A minibinder for the calponin-homology domain of human spermatogenesis-associated protein 4

Our target is the calponin-homology domain of human spermatogenesis-associated protein 4. Its sequence is: SRLSRSVLRWLQGLDLSFFPRNINRDFSNGFLIAEIFCIYYPWELELSSFENGTSLKVKLDNWAQLEKFLARKKFKLPKELIHGTIHCKAGVPEILIEEVYTLLTHR

The binder is a three-helix protein of 65 residues, and it starts as: EPDFSDFLAWLEENDPALLRKIFRQRRVLQRLIARGEPRAARAFQADMRAEVRVYFDRWLAFISQ

Folding the sequences together gives this model.
């Protein structure tokens, strides 16, 4: 349940608003994922509509916005990964982050 | 067809200073959001998107020569 060196290097290079120290907790609400997609698609996603909070309502709101964006781009990100990330299931956020890495860097 | 991700990859290799500038602007936006200043955040984001669009369009013109 660790991110690959390539993914870690990639995340460090994006200069996110904070560097995730606890993958499960820090990626759960979708804000960092939204931030990443906003870097790559700055005209298609508005970071100001996302909230970096911890309540389930905030998490569901953020991920609903992300799912609409993903559908619009025809990006395939399995819903079970999203669900597991929202609920902090061990190992699941790492898999989701690896998938996002692949989508954005074309491997 | 080159997209914005291709532009960012190009900046990383060819103009990392501009890439850092773009990331600094994004950090300002993130701080406005964190402070609960939604009007300022929306205005800043609009300005940032317009400025970044100019960079991207210039790059597209550059690579099409």
């Amino acid at each position: 349940s660790r991110l690959s060196r390539s993914v870690l290097r990639w995340l460090q290079g994006l200069d996110l608003s904070f560097f995730p120290r606890n993958i499960n907790r820090d990626f759960s609400n979708g804000f960092l994922i939204a931030e990443i997609f906003c870097i790559y698609y700055p005209w298609e996603l508005e970071l100001s509509s996302f909230e970096n909070g911890t309540s389930l309502k905030v998490k569901l709101d953020n991920w609903a916005q992300l799912e609409k964006f993903l559908a619009r781009k025809k990006f395939k990100l399995p819903k079970e990964l999203i669900h597991g990330t929202i609920h902090c299931k061990a190992g699941v956020p790492e898999i989701l982050i690896e998938e996002v890495y692949t989508l954005l860097t074309h491997r | 067809e080159p997209d914005f991700s291709d532009f960012l990859a190009w900046l990383e290799e060819n103009d990392p200073a501009l890439l850092r500038k773009i990331f600094r602007q994004r950090r300002v936006l993130q701080r406005l959001i964190a402070r609960g200043e939604p009007r300022a955040a929306r205005a800043f984001q609009a300005d940032m998107r317009a400025e970044v669009r100019v960079y991207f369009d210039r790059w597209l013109a550059f690579i099409s020569q």

The site on the target mixes helices and loops. The binder's first helix lies against the target's Tyr40, Pro42 and Trp43. Its second runs from the target's Asp15 past Glu35 and Ile39 to Leu47, and its third follows the target's Trp43, Glu46 and Ser48. All the structures and binding effects here are predictions, with no measurement behind them. We compare each variant with the reference, meaning the best design so far.

We begin with D3V+S5A+F23R, which scores far above the starting design. The binder's Phe23, in helix 2, rests against the target's Leu14, Asp15 and Ile39. Arginine stays beside Asp15 and hydrogen-bonds to the target's Gly13 backbone, plausibly a better match for this polar, acidic spot. The binder's Ala5 touches the target's Tyr40 as serine did, and loop position 3 has no lasting contact either way. We cannot divide the credit, and all three edits enter the reference.

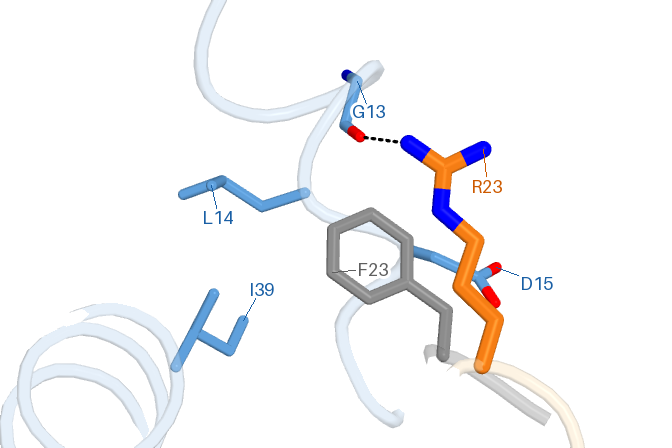
F23R beside the target's Gly13, Leu14, Asp15 and Ile39, with the old side chain gray, the new one orange and target residues blue. In every panel, a dashed line is a polar contact in that particular model; some don't hold up in repeat predictions, and the text doesn't count them.

R27N+R42H+R53F scores far below the new reference. The binder's Arg27 forms a salt bridge with the target's Asp15, while its Arg42 grazes the target's Ser48 and its Arg53 lies on the target's Trp43. With all three replaced, the binder cannot be placed reliably. Losing so much positive charge against an acidic site is one possible cause.

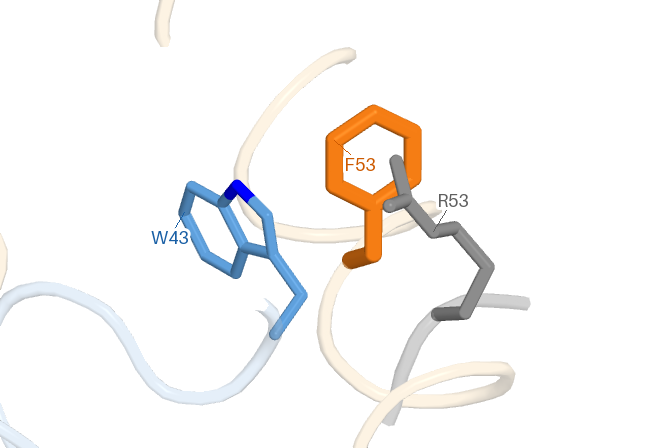
R53F beside the target's Trp43.

Next comes F4M+Q30W+R53M, also scoring far below the reference. The binder's Gln30, in helix 2, sits against the target's Ser17 and hydrogen-bonds to its Glu35, a polar niche where tryptophan may be too bulky. The two methionines replace side chains that touch the target's Trp43. The variant's position is uncertain, so any of these edits could be responsible.

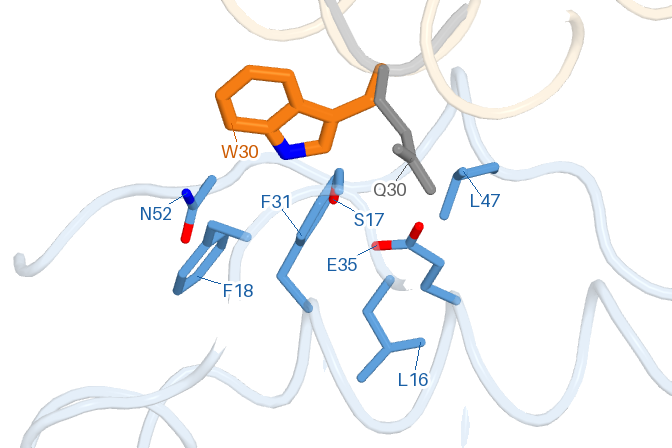
Q30W among target residues including Ser17, Phe31, Glu35 and Leu47.

The single edit Q45E scores far above the reference. In helix 3, the binder's Gln45 hydrogen-bonds to the backbone and side chain of the target's Ser48. Glutamate keeps those bonds and also reaches the target's Leu47 backbone. A carboxylate is a good acceptor for backbone amides, which apparently outweighs having the target's negative Glu46 next door. Elsewhere, the binder's Arg26 gains a salt bridge to the target's Asp15. We carry Q45E forward.

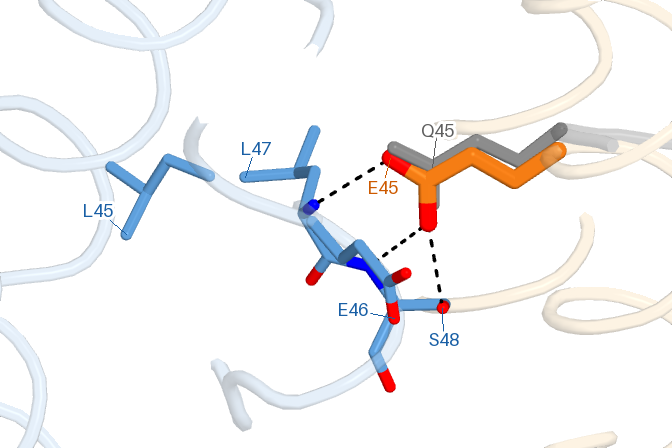
Q45E with the target's Leu45, Glu46, Leu47 and Ser48.

F4Y scores level with the reference. Either ring, at the start of helix 1, covers the target's Pro42 and Trp43, and tyrosine trades contact with the target's Tyr40 for Ile39. The added hydroxyl seems to bring nothing, so phenylalanine stays.

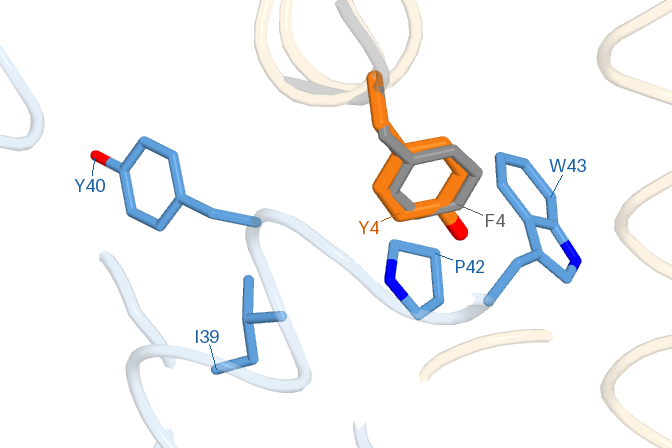
F4Y with the target's Ile39, Tyr40, Pro42 and Trp43.

With A40G+D47E, the design again scores about the same. Neither helix 3 position engages the target before or after. The salt bridge from the binder's Arg26 to the target's Asp15 disappears, suggesting that this particular pairing is dispensable. Neither edit is kept.

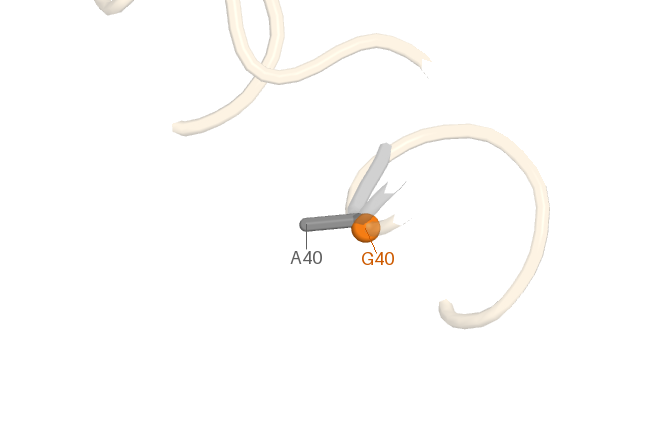
A40G, with no target residue near enough to draw.

E45L scores far below the reference, and no dependable binding arrangement emerges. Leucine removes the like-charge pairing with the target's Glu46, but its side chain cannot hydrogen-bond to the target's Leu47 or Ser48. Glutamate ahead of glutamine, with leucine a heavy loss, suggests that this position needs a hydrogen-bond acceptor.

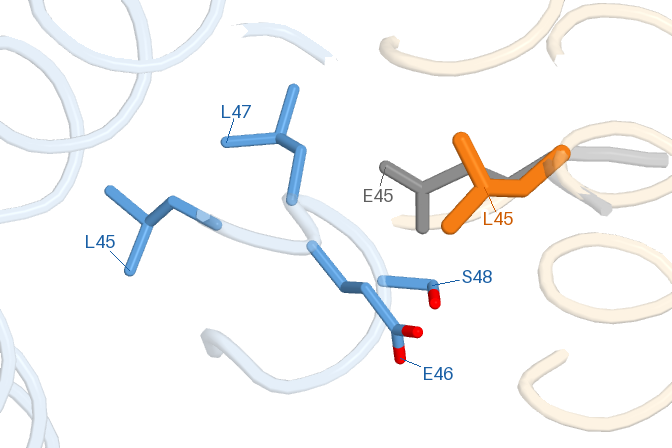
E45L laid onto the reference pose, beside the target's Glu46, Leu47 and Ser48.

The pair E12R+A50P scores below the reference. Neither position contacts the target in either form, yet the binder shifts. Its Phe4 leaves the target's Pro42 and Trp43, its Tyr55 moves onto them, and its Ala5 leaves the target's Tyr40. Proline may distort helix 3, although we cannot separate that from the charge reversal in helix 1.

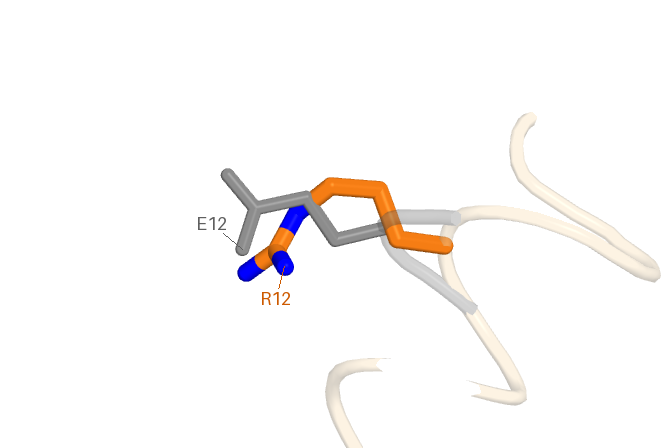
E12R, with the old binder laid onto the new pose and no target residue close enough to draw.

L29Y+R42Y+V52I scores far below the reference. Beforehand, the binder's Leu29, Arg42 and Val52 meet the target's Leu47, Ser48 and Trp43 respectively, the arginine only lightly. Two tyrosines might crowd the surface there, but without a trustworthy model of the complex this remains a guess.

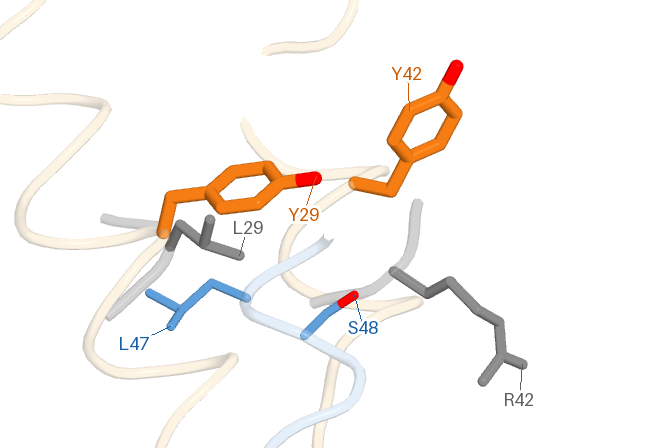
L29Y+R42Y laid onto the reference pose, near the target's Leu47 and Ser48.

Now take A5L+R26K+R53P, which scores far below the reference too. The binder's Arg26 hydrogen-bonds to the backbones of the target's Leu14 and Asp15, pairs with the Asp15 charge and leans on Ile39. Lysine retains only the Asp15 backbone bond. The binder's Leu5 adds contact with the target's Ile39, and its Pro53 still touches the target's Trp43. Both the thinner bonding and a proline within helix 3 could contribute.

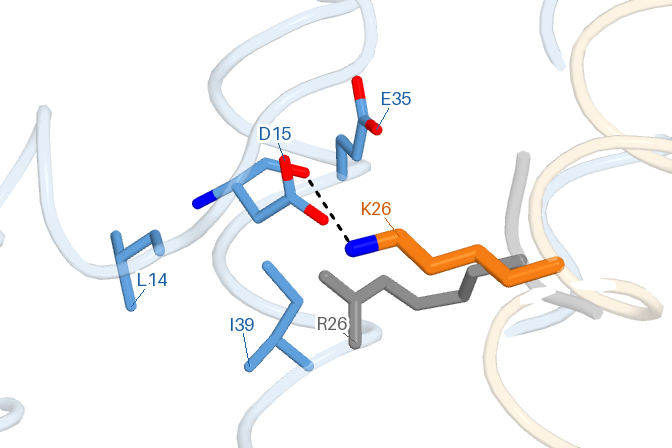
R26K with the target's Leu14, Asp15, Glu35 and Ile39.

Y55H scores on a par with the reference and is not kept. Neither ring holds a contact with the target from this helix 3 position. The binder's Arg26 loses its salt bridge and its Gln30 its packing against the target's Glu35, at no evident cost.

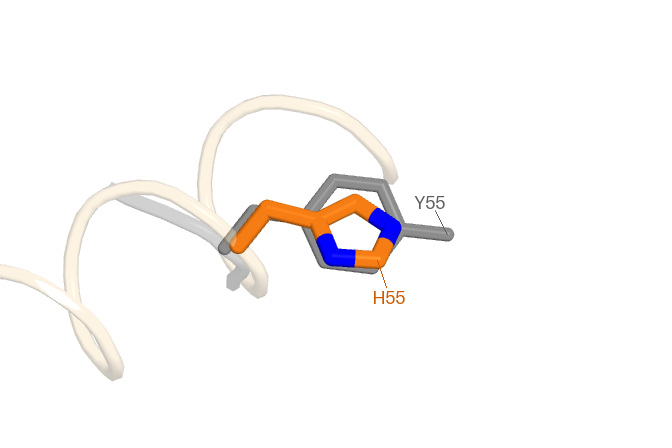
Y55H, with no target residue within drawing range.

For R23K+I33R, the score falls far below the reference. The binder's Ile33, in helix 2, nestles against the target's Phe31, Leu47 and Ser48, whereas arginine reaches only Leu47. The binder's Lys23 loses the bond to the target's Gly13 backbone, and its Leu29 comes off the target's Leu47. A charge probably suits this largely nonpolar patch poorly, though either edit may matter.

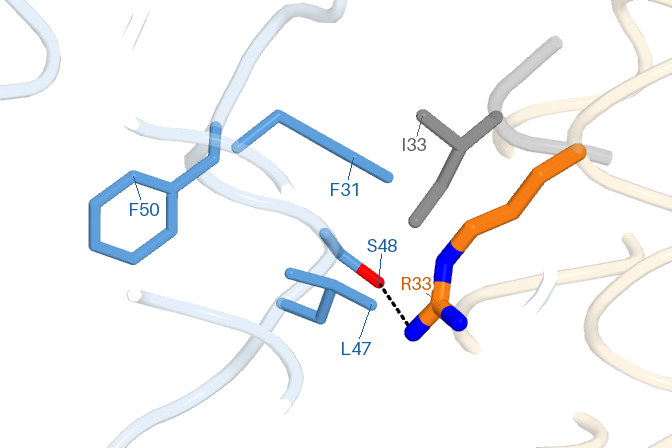
I33R with the target's Phe31, Leu47, Ser48 and Phe50.

I33L+F56I likewise scores far below the reference. One edit reshapes the side chain facing the target's Phe31 and Leu47, and the other takes a helix 3 aromatic ring away from the target's Trp43. The binder finds no convincing placement. Since both replacements are hydrophobic, shape seems to count at one or both positions.

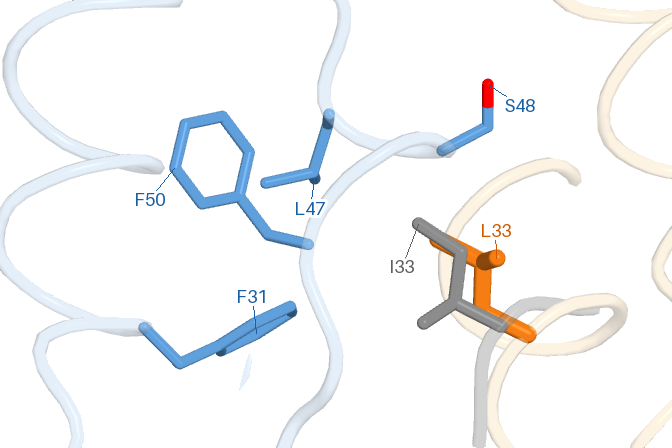
I33L beside the target's Phe31, Leu47, Ser48 and Phe50.

The variant R49E+R53M scores far below the reference. From helix 3, the binder's Arg49 hydrogen-bonds to the backbones of the target's Pro42 and Trp43 and forms a salt bridge with its Glu46. Glutamate still touches Trp43, but loses those bonds and sets one negative charge beside another. The binder's Met53 also stays on that tryptophan. The charge reversal is the likelier cause, though it is not isolated.

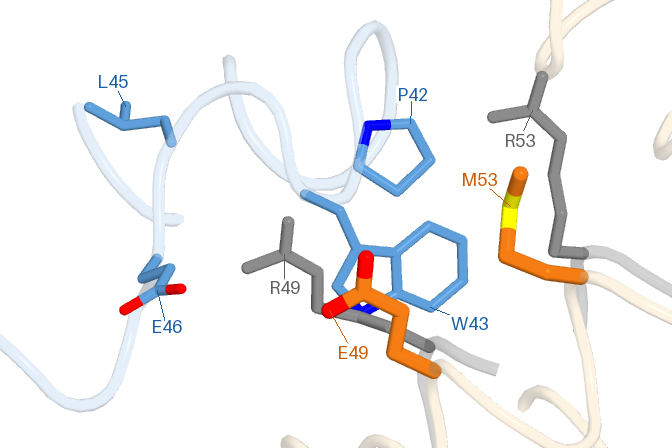
R49E+R53M with the target's Pro42, Trp43, Leu45 and Glu46.

On its own, R53F scores below the reference. Both side chains lie against the target's Trp43, so the contacts do not explain the difference. Arginine may offer a cation-pi attraction to the ring, or simply useful charge near an acidic surface.

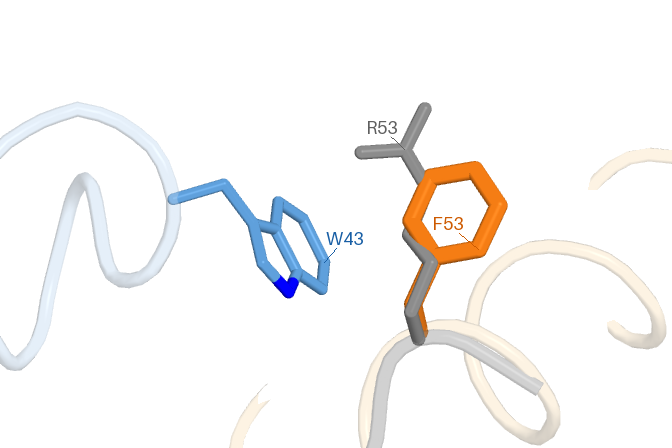
R53F against the target's Trp43.

R26F+R27I scores far below the reference. Both helix 2 arginines pair with the target's Asp15, and the binder's Arg26 also bonds to the backbone there. Neither hydrophobic replacement keeps a stable contact. The binder's Arg23 picks up a salt bridge to that aspartate, apparently too little to compensate.

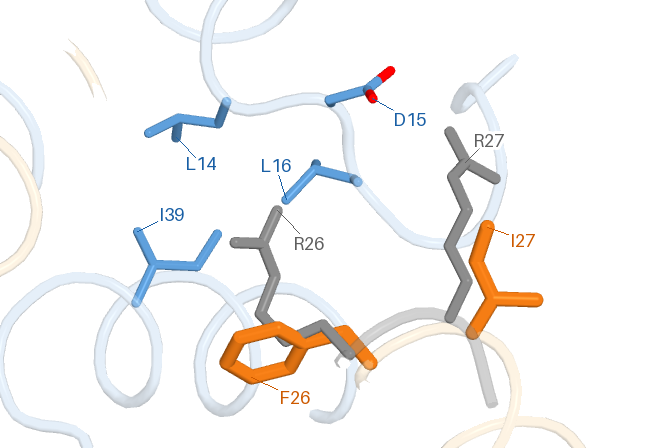
R26F+R27I near the target's Leu14, Asp15, Leu16 and Ile39.

With F4M+R23N+A41H, the design scores far below the reference, and its pose is unresolved. Methionine removes the ring that meets the target's Tyr40, Pro42 and Trp43. Asparagine may be too short to reach the target's Gly13, and histidine adds bulk where alanine just brushes the target's Ser48. We cannot tell which matters most.

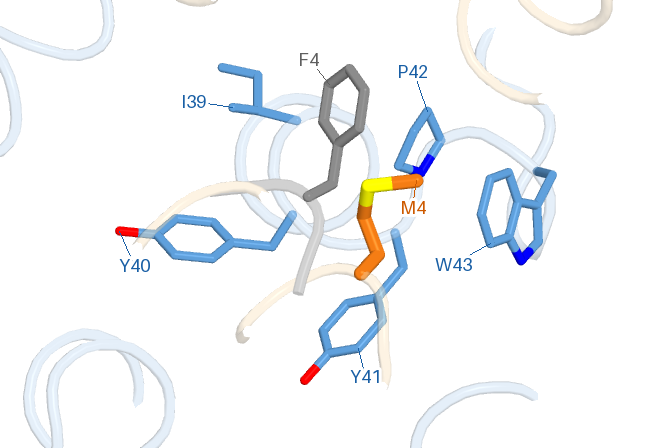
F4M with the target's Ile39, Tyr40, Tyr41, Pro42 and Trp43.

R26K alone scores below the reference. Lysine keeps the bond to the target's Asp15 backbone and moves its salt bridge to the target's Glu35, but gives up the contacts with Leu14 and Ile39. The binder's Arg23 also loses its backbone bond. Charge alone thus seems unable to replace arginine's broad hydrogen-bonding head. The drop is smaller than for A5L+R26K+R53P, which implicates at least one of the other edits there.

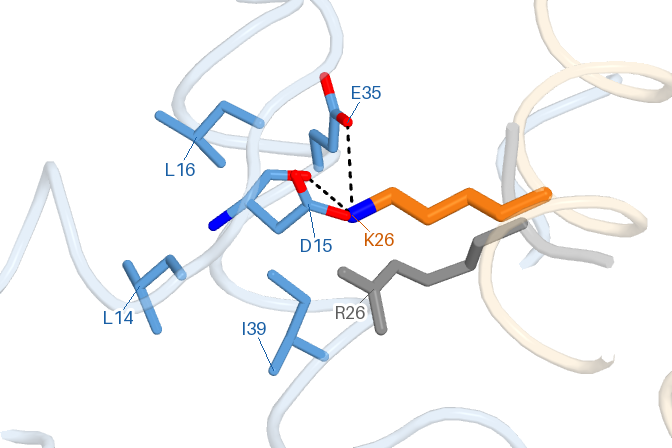
R26K among the target's Leu14, Asp15, Leu16, Glu35 and Ile39.

A5M+V52H scores above the reference. The binder's Met5 keeps alanine's contact with the target's Tyr40 and extends to its Leu14, while the binder's His52 only skims the target's Trp43, where valine sat closely. Nearby, the binder's Val3 meets the target's Tyr41, its Phe4 makes a backbone-to-backbone hydrogen bond with the target's Tyr40, and its Asp6 pairs with the target's Arg107. Better seating of helix 1 is a reasonable explanation, but the edits come together, and we keep both.

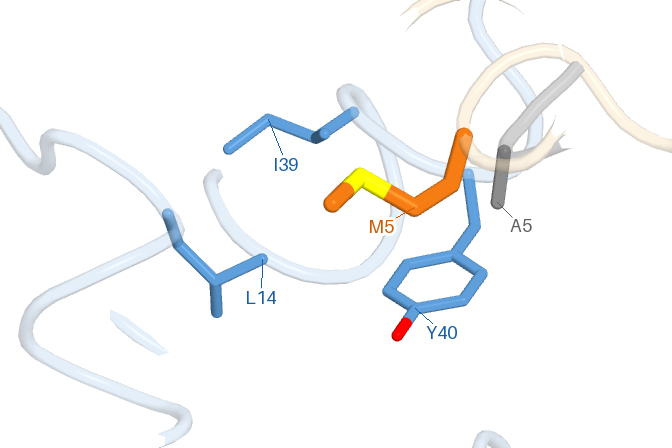
A5M with the target's Leu14, Ile39 and Tyr40.

The best design overall is therefore D3V+S5M+F23R+Q45E+V52H relative to the start. It scores far above that design, and its interface is predicted with confidence. Its sequence is: EPVFMDFLAWLEENDPALLRKIRRQRRVLQRLIARGEPRAARAFEADMRAEHRVYFDRWLAFISQ

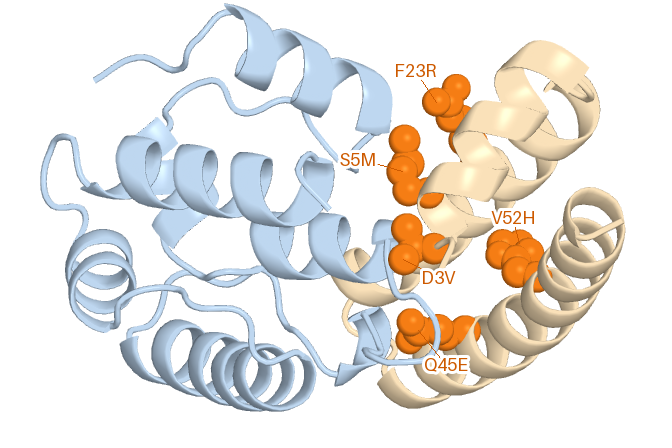
The whole final complex, with the target pale blue, the binder pale orange and side chains that differ from the start as orange spheres.

So what does this target want? Along binder helix 2, the predictions favor arginines at 23, 26 and 27, facing the target's Asp15 and the neighboring backbone, with even lysine falling short at 26. The favored designs also retain Gln30 for the target's Glu35, and Leu29 and Ile33 for the nonpolar patch around the target's Leu47, though these are only ever changed alongside other positions.

On binder helix 3, the clearest predicted preference is glutamate at 45, accepting hydrogen bonds from the target's Leu47 and Ser48. The binder's Arg49 ties the target's loop backbone to its Glu46, and the binder's Arg53, Phe56 and an aromatic ring at 4 gather around the target's Trp43. Methionine at binder position 5 is favored in company with histidine at 52.

The predictions argue against stripping out the interface arginines or putting leucine at 45. Less directly, they disfavor prolines within helix 3, a negative charge at 49, a charge at 33 and bulky rings at 29 or 30. The edits tried at binder positions 40, 47 and 55, away from the contacts, make little difference.